Substitutions in a minibinder directed at DprA

The binder covers a surface formed by an exposed strand and the neighbouring helices and loops of the DNA-processing protein DprA from Campylobacterales. The target sequence may represent a single domain, and the minibinder has 65 residues. However plausible they look, all structures and binding effects here are computed, not measured.

Target: MIDKIDFHIKELDSMKKYPKELFYIGNKNILQKRKVSIVGSRKPNLYSQKMTHLLSQGLAQRDIVVVSGAAIGVDSIAHKAAKAQNTIAVVANGLDIKYPAINKRLIEEIETKGLMLSSYKEGEKARNYSFVQF

Starting binder: MKDLLKILKELLGDVESPGSFFDNTIIIRDKDIPSDNPEDTYVEIKNGDKSVKMKLIDFEKLIKE

Computed backbone of the complex, before any changes:
Amino acid sequence: MIDKIDFHIKELDSMKKYPKELFYIGNKNILQKRKVSIVGSRKPNLYSQKMTHLLSQGLAQRDIVVVSGAAIGVDSIAHKAAKAQNTIAVVANGLDIKYPAINKRLIEEIETKGLMLSSYKEGEKARNYSFVQF
Amino acid sequence: MKDLLKILKELLGDVESPGSFFDNTIIIRDKDIPSDNPEDTYVEIKNGDKSVKMKLIDFEKLIKE
Repeated sequence: MIDKIDFHIKELDSMKKYPKELFYIGNKNILQKRKVSIVGSRKPNLYSQKMTHLLSQGLAQRDIVVVSGAAIGVDSIAHKAAKAQNTIAVVANGLDIKYPAINKRLIEEIETKGLMLSSYKEGEKARNYSFVQF
Repeated sequence: MKDLLKILKELLGDVESPGSFFDNTIIIRDKDIPSDNPEDTYVEIKNGDKSVKMKLIDFEKLIKE
């Protein structure tokens, strides 16, 4: 069930434009935890895949929320290695859209156990499906 | 993995963990040319204006100490 964040997230003040609305599905309480973002290549080599998994798993085991953008590659590996309950996905589309299709099951697990965030309204798509940094 | 958080703090300086998904970012990058060589993979670790970039294999050595 898509809902709206009703409190100010101070860490977003450094964005070029603070979103007027921020939507979520899942457990917004993990926003209180320490967070580290892991992002990277959409087609990582085997070594990159191994290290992404190791880093994400290590952070999650230390009660650090792993943040990524649900893209293929590094993002996907980071989410999976952290486990759904320990990860936030920030996406550039309305939360009614489960993109990319190959990640539909991963996205649904994050919706159930973790947190999905988007500044995009239902039905909207951005020009960029990568994790937005700032 | 030993003291991952301590190593991240050392690399980024006075890093805080403010609960922001923008302040502490690990970027894992391969070269644009396909390569299986670990020496061709880099990690960039960012917090605000601070940034450290190194070969991923060197970072692995640090976190396995």

At the start, binder residues 24–28 pair with the target backbone from S37 to S41. The binder's first helix lies against target L55, L59 and I64, and its second against Y47, M51 and L55. Each design is made from, and compared with, the best so far, called the working design. Substitutions always refer to the binder.

Design 1. S35D with E60Q is strongly disfavored by the calculation. Previously, the loop backbone at S35 hydrogen-bonds to target N45, while E60, in the second helix, hydrogen-bonds to target Y47 and rests against Y47 and M51. Glutamine may accept that bond less well than a carboxylate, but the variant has no reliable pose in which to check this.

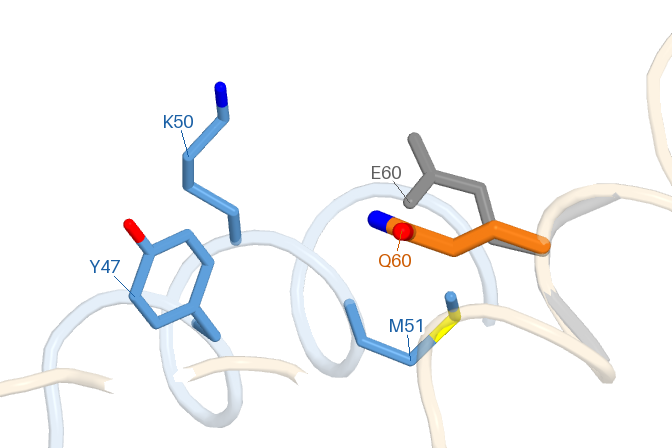
E60Q beside target Y47, K50 and M51, with the old side chain gray, the new one orange and target residues blue. Here and below, any dashes link polar atoms that lie close in one sampled model; the text goes by what most predictions agree on, which may be fewer bonds.

Design 2. L4I with D23T is predicted to bind more tightly. In the first helix, I4 retains the contact with target L59 but gives up L55, which binder I63 now meets. In the loop, D23 only grazes target E11, whereas T23 lies against target K35. Removing an acid near a glutamate may help, though neither substitution is tested alone. Both enter the working design.

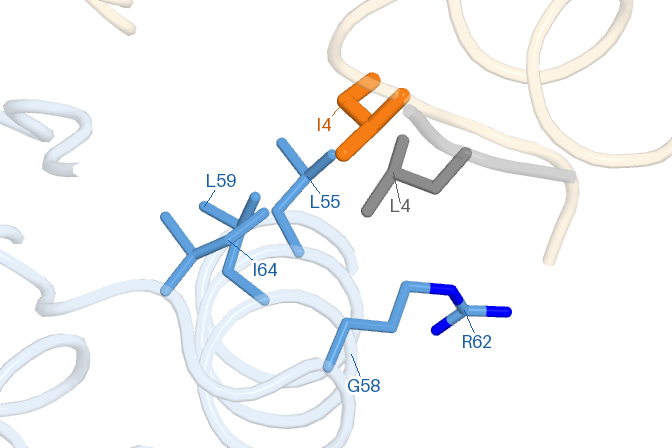
L4I near target L55, G58, L59, R62 and I64.

Design 3. D30I with F59W is predicted to be harmful. On the binder's strand, D30 hydrogen-bonds to target N45 and S48. In a shifted pose, I30 instead pairs with the backbone of target V39 and touches S48 and V74. In the second helix, F59 rests on target L55, which W59 scarcely reaches. The larger ring may fit poorly, but its effect cannot be separated from the shift.

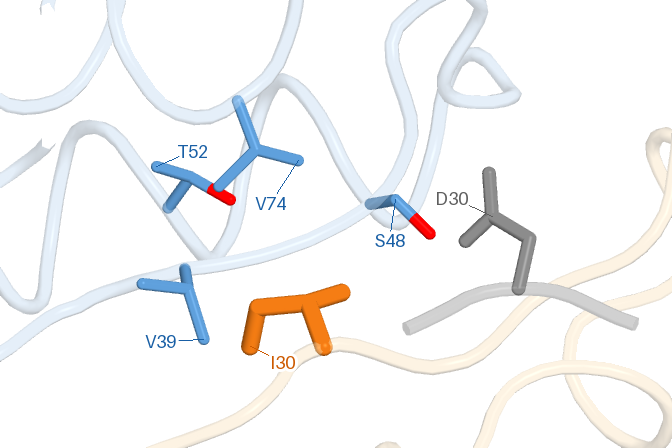
D30I with target V39, S48, T52 and V74, the old binder superimposed on the new pose.

Design 4. With I4S and D30N, predicted binding is sharply reduced. No dependable pose emerges. Serine removes the hydrophobic side chain that meets target L59, and asparagine removes the charge from the group bonded to target N45 and S48. Either loss could contribute.

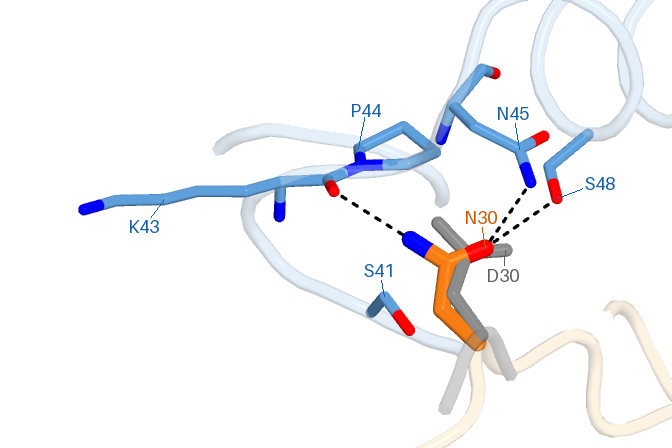
D30N near target S41, K43, P44, N45 and S48.

Design 5. L5Y with R29K is favored by the calculation. In the first helix, Y5 preserves leucine's contacts with target R34 and I64 and adds V36. On the strand, R29 only brushes target S41, and K29 has no lasting partner. The broader reach of the aromatic ring is the likelier explanation, although it is not isolated. Both substitutions are carried forward.

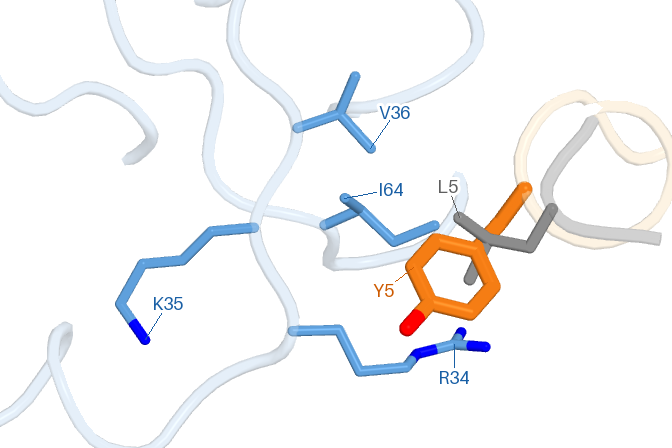
L5Y among target R34, K35, V36 and I64.

Design 6. I26F leaves predicted binding essentially unchanged. This residue, just before the binder's strand, keeps its backbone bonds to target S37 and V39 and its contact with V36, while exchanging I38 for L55. Binder I4 loses target L55 and binder L8 loses V36, so the ring seems to redistribute packing without adding to it. The working design retains I26.

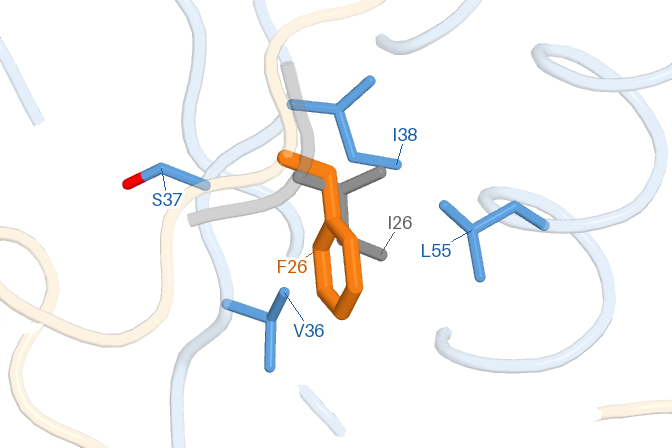
I26F beside target V36, S37, I38 and L55.

Design 7. Y5K with I28T is predicted to bind far more weakly. Lysine replaces the ring lying across target R34, V36 and I64, and could be repelled by the arginine. Threonine puts a hydroxyl where I28, on the paired strand, meets target S48 and T52. Both reduce hydrophobic surface, but without a credible pose the cause remains uncertain.

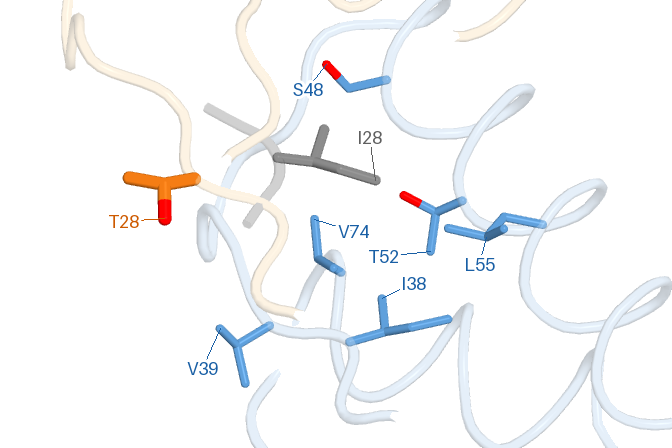
I28T near target I38, V39, S48, T52, L55 and V74.

Design 8. D3E with F21Y is disfavored by the calculation. Near the binder's N-terminus, D3 forms a salt bridge with target R62, whereas the longer E3 pairs with R34. In the loop, F21 lies on target K35, but Y21 only skims E11, S14 and F134. Even these conservative changes redirect the side chains, and either may account for the cost.

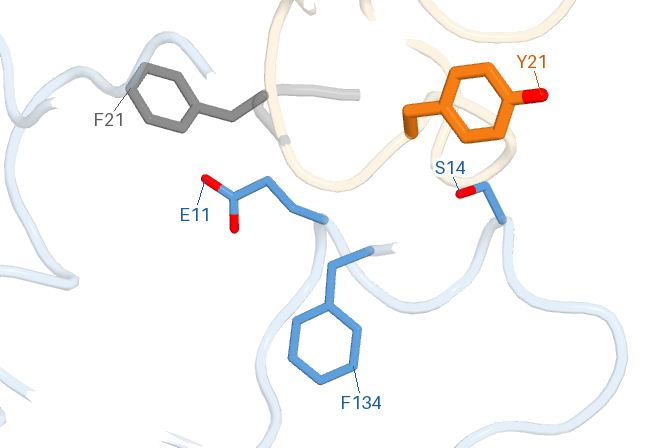
F21Y with target E11, S14 and F134, the old binder superimposed on the new pose.

Design 9. Predicted binding is reduced by F21M with I26V. M21 meets target R34 in place of K35. V26 maintains the backbone bonds to target S37 and V39 but no longer packs against V36 or I38. Valine may simply be too short for this hydrophobic patch, though the methionine could also contribute.

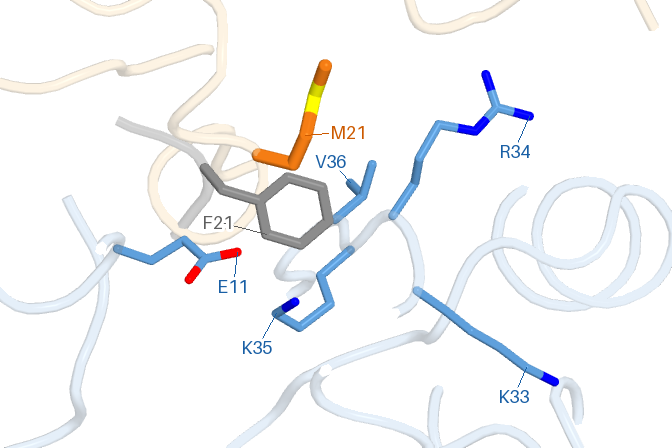
F21M near target E11, K33, R34, K35 and V36.

Design 10. D30V with D40S is predicted to bind much more tightly. V30 gives up aspartate's hydrogen bonds to target N45 and S48, pairing instead with the V39 backbone and resting against S48. The binder's strand appears to slide along the target's: binder T25 gains target K35 and V36, while binder I26 loses its packing. In a loop, S40 grazes target N45, where D40 has no stable contact.

Valine suits strands, but isoleucine makes the same backbone pairing in design 3 with the opposite outcome, so the accompanying substitutions or side-chain size probably matter. Both changes join the working design.

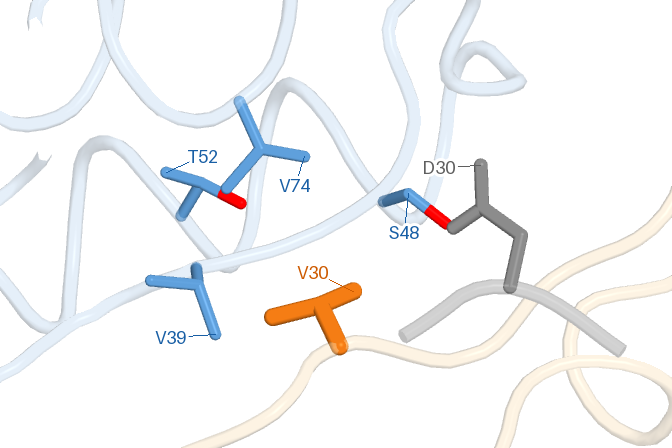
D30V with target V39, S48, T52 and V74, the old binder superimposed on the new pose.

Design 11. I26F, on this new background, is predicted to be helpful. Here I26 offers only a backbone bond to target S37, and F26 keeps it while reaching V36. Binder T25 also gains a hydrogen bond to target S37. The ring plausibly restores packing lost in the shift, whereas in design 6 isoleucine already supplies it. F26 is retained.

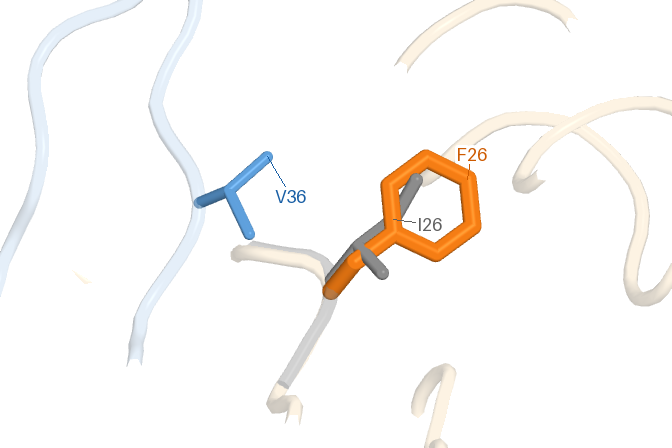
I26F next to target V36.

Design 12. D3N with E60Y is predicted to bind more weakly. N3 still touches target R62 but, being neutral, cannot form the salt bridge. Y60 lies against target M51 and L54, abandoning glutamate's hydrogen bond to Y47, and binder I57 also loses Y47. The new aromatic packing apparently fails to make up for these losses.

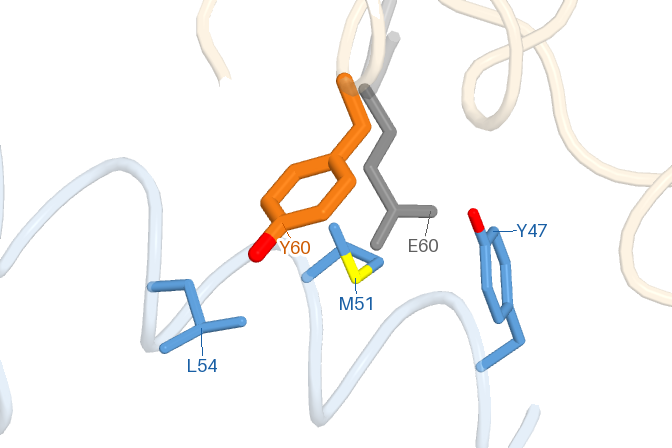
E60Y beside target Y47, M51 and L54.

Design 13. F22P with T25I is predicted to be harmless, though no improvement. Of the target residues under F22 (F7, L22 and F134), proline keeps only F134. Further along the loop, I25 packs against target K35 and S37 without threonine's hydrogen bond. Binder F21 gains target K35, V67 and V90, which may compensate. The working design stays as it is.

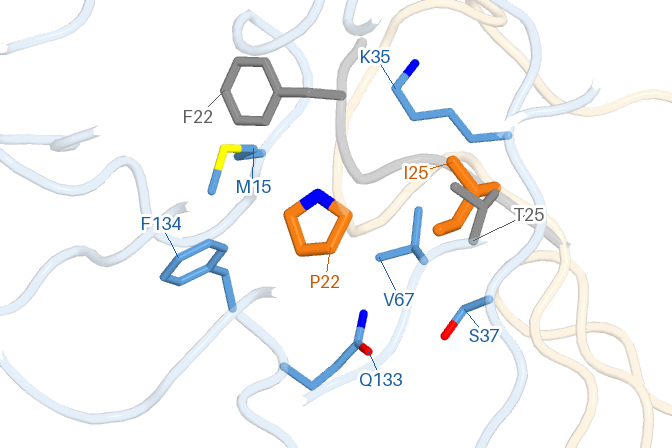
F22P and T25I with target M15, K35, S37, V67, Q133 and F134, the old binder superimposed on the new pose.

Design 14. T41V is predicted to be harmful. In its loop, T41 hydrogen-bonds to target N45 and S48, while V41 only rests against Y47. The side chains are similar in shape, so this single substitution points to the hydroxyl as the useful feature. The distant salt bridge from binder D3 to target R62 also disappears.

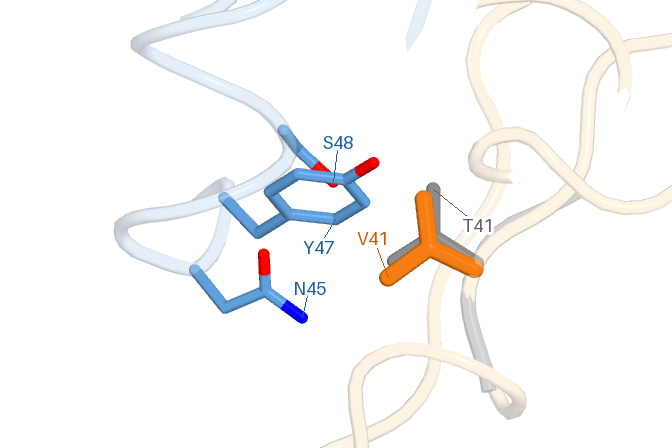
T41V near target N45, Y47 and S48.

Design 15. With F21D and I57T, predicted binding is about the same. D21 loses the ring's contact with target L31 and finds no steady replacement, while T57, in the second helix, still meets target Y47. In this pose neither position seems to need a large hydrophobic side chain. The pair is not adopted.

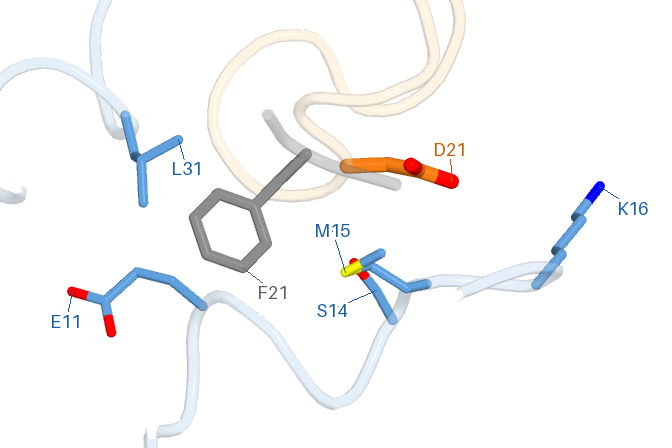
F21D near target E11, S14, M15, K16 and L31.

Design 16. L56V with F59S is heavily disfavored by the calculation. In the second helix, L56 lies against target Y47 and M51, and F59 against L55. V56 holds no consistent contact, S59 merely brushes Y47, and the binder adopts a different pose. Shrinking both side chains probably removes the anchorage on this target helix.

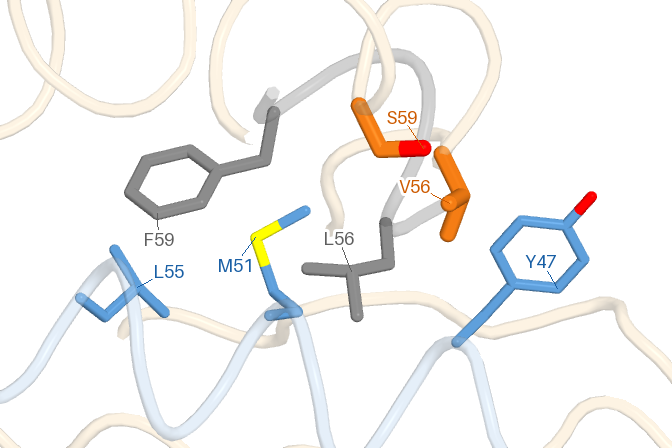
L56V and F59S with target Y47, M51 and L55.

Design 17. I27V is predicted to be harmless and of no clear benefit. The shorter strand residue still meets target S37 but loses Q133, suggesting that the latter contact matters little. I27 is kept.

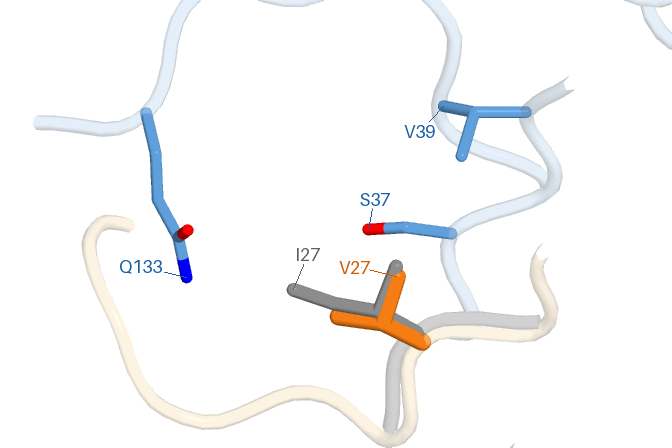
I27V beside target S37, V39 and Q133.

The best design overall is design 11, carrying L4I, L5Y, D23T, I26F, R29K, D30V and D40S. Its interface is modelled with confidence, and it is predicted to bind much more tightly than the starting binder.

Final binder: MKDIYKILKELLGDVESPGSFFTNTFIIKVKDIPSDNPESTYVEIKNGDKSVKMKLIDFEKLIKE

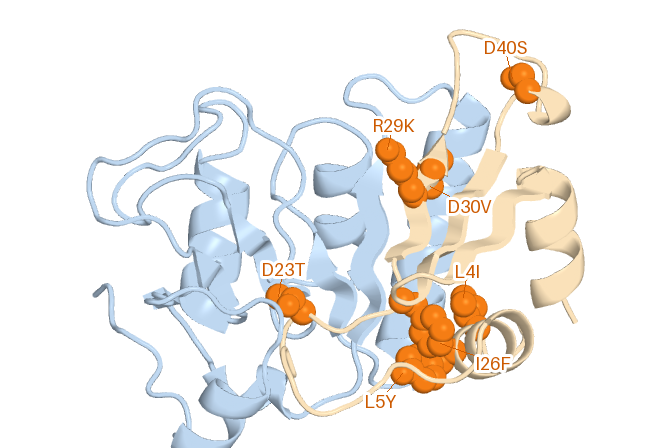
The final complex, with the target pale blue, the binder pale orange and side chains that differ from the start shown as orange spheres.

The predictions favor a binder that pairs its backbone with target S37 and V39, here through F26, I28 and V30. In this arrangement, an aromatic ring at binder position 26 reaches target V36, and binder D32 takes over the hydrogen bonds to target N45 and S48 originally made by D30. Those same target residues favor a hydroxyl at binder position 41.

On either side, the favored designs cover the target with substantial hydrophobic side chains: binder I4 and Y5 against target V36, L55, L59 and I64, and binder L56 and F59 against target Y47, M51 and L55. They also keep aspartate at position 3 for target R62 and glutamate at 60 for target Y47, although these preferences rest on paired substitutions. Binder positions 21, 22, 25, 27 and 57 appear more tolerant in the final pose. The calculations argue against shrinking the hydrophobic anchors or making them polar, and against giving up the polar bonds at binder positions 3, 41 and 60 for packing alone.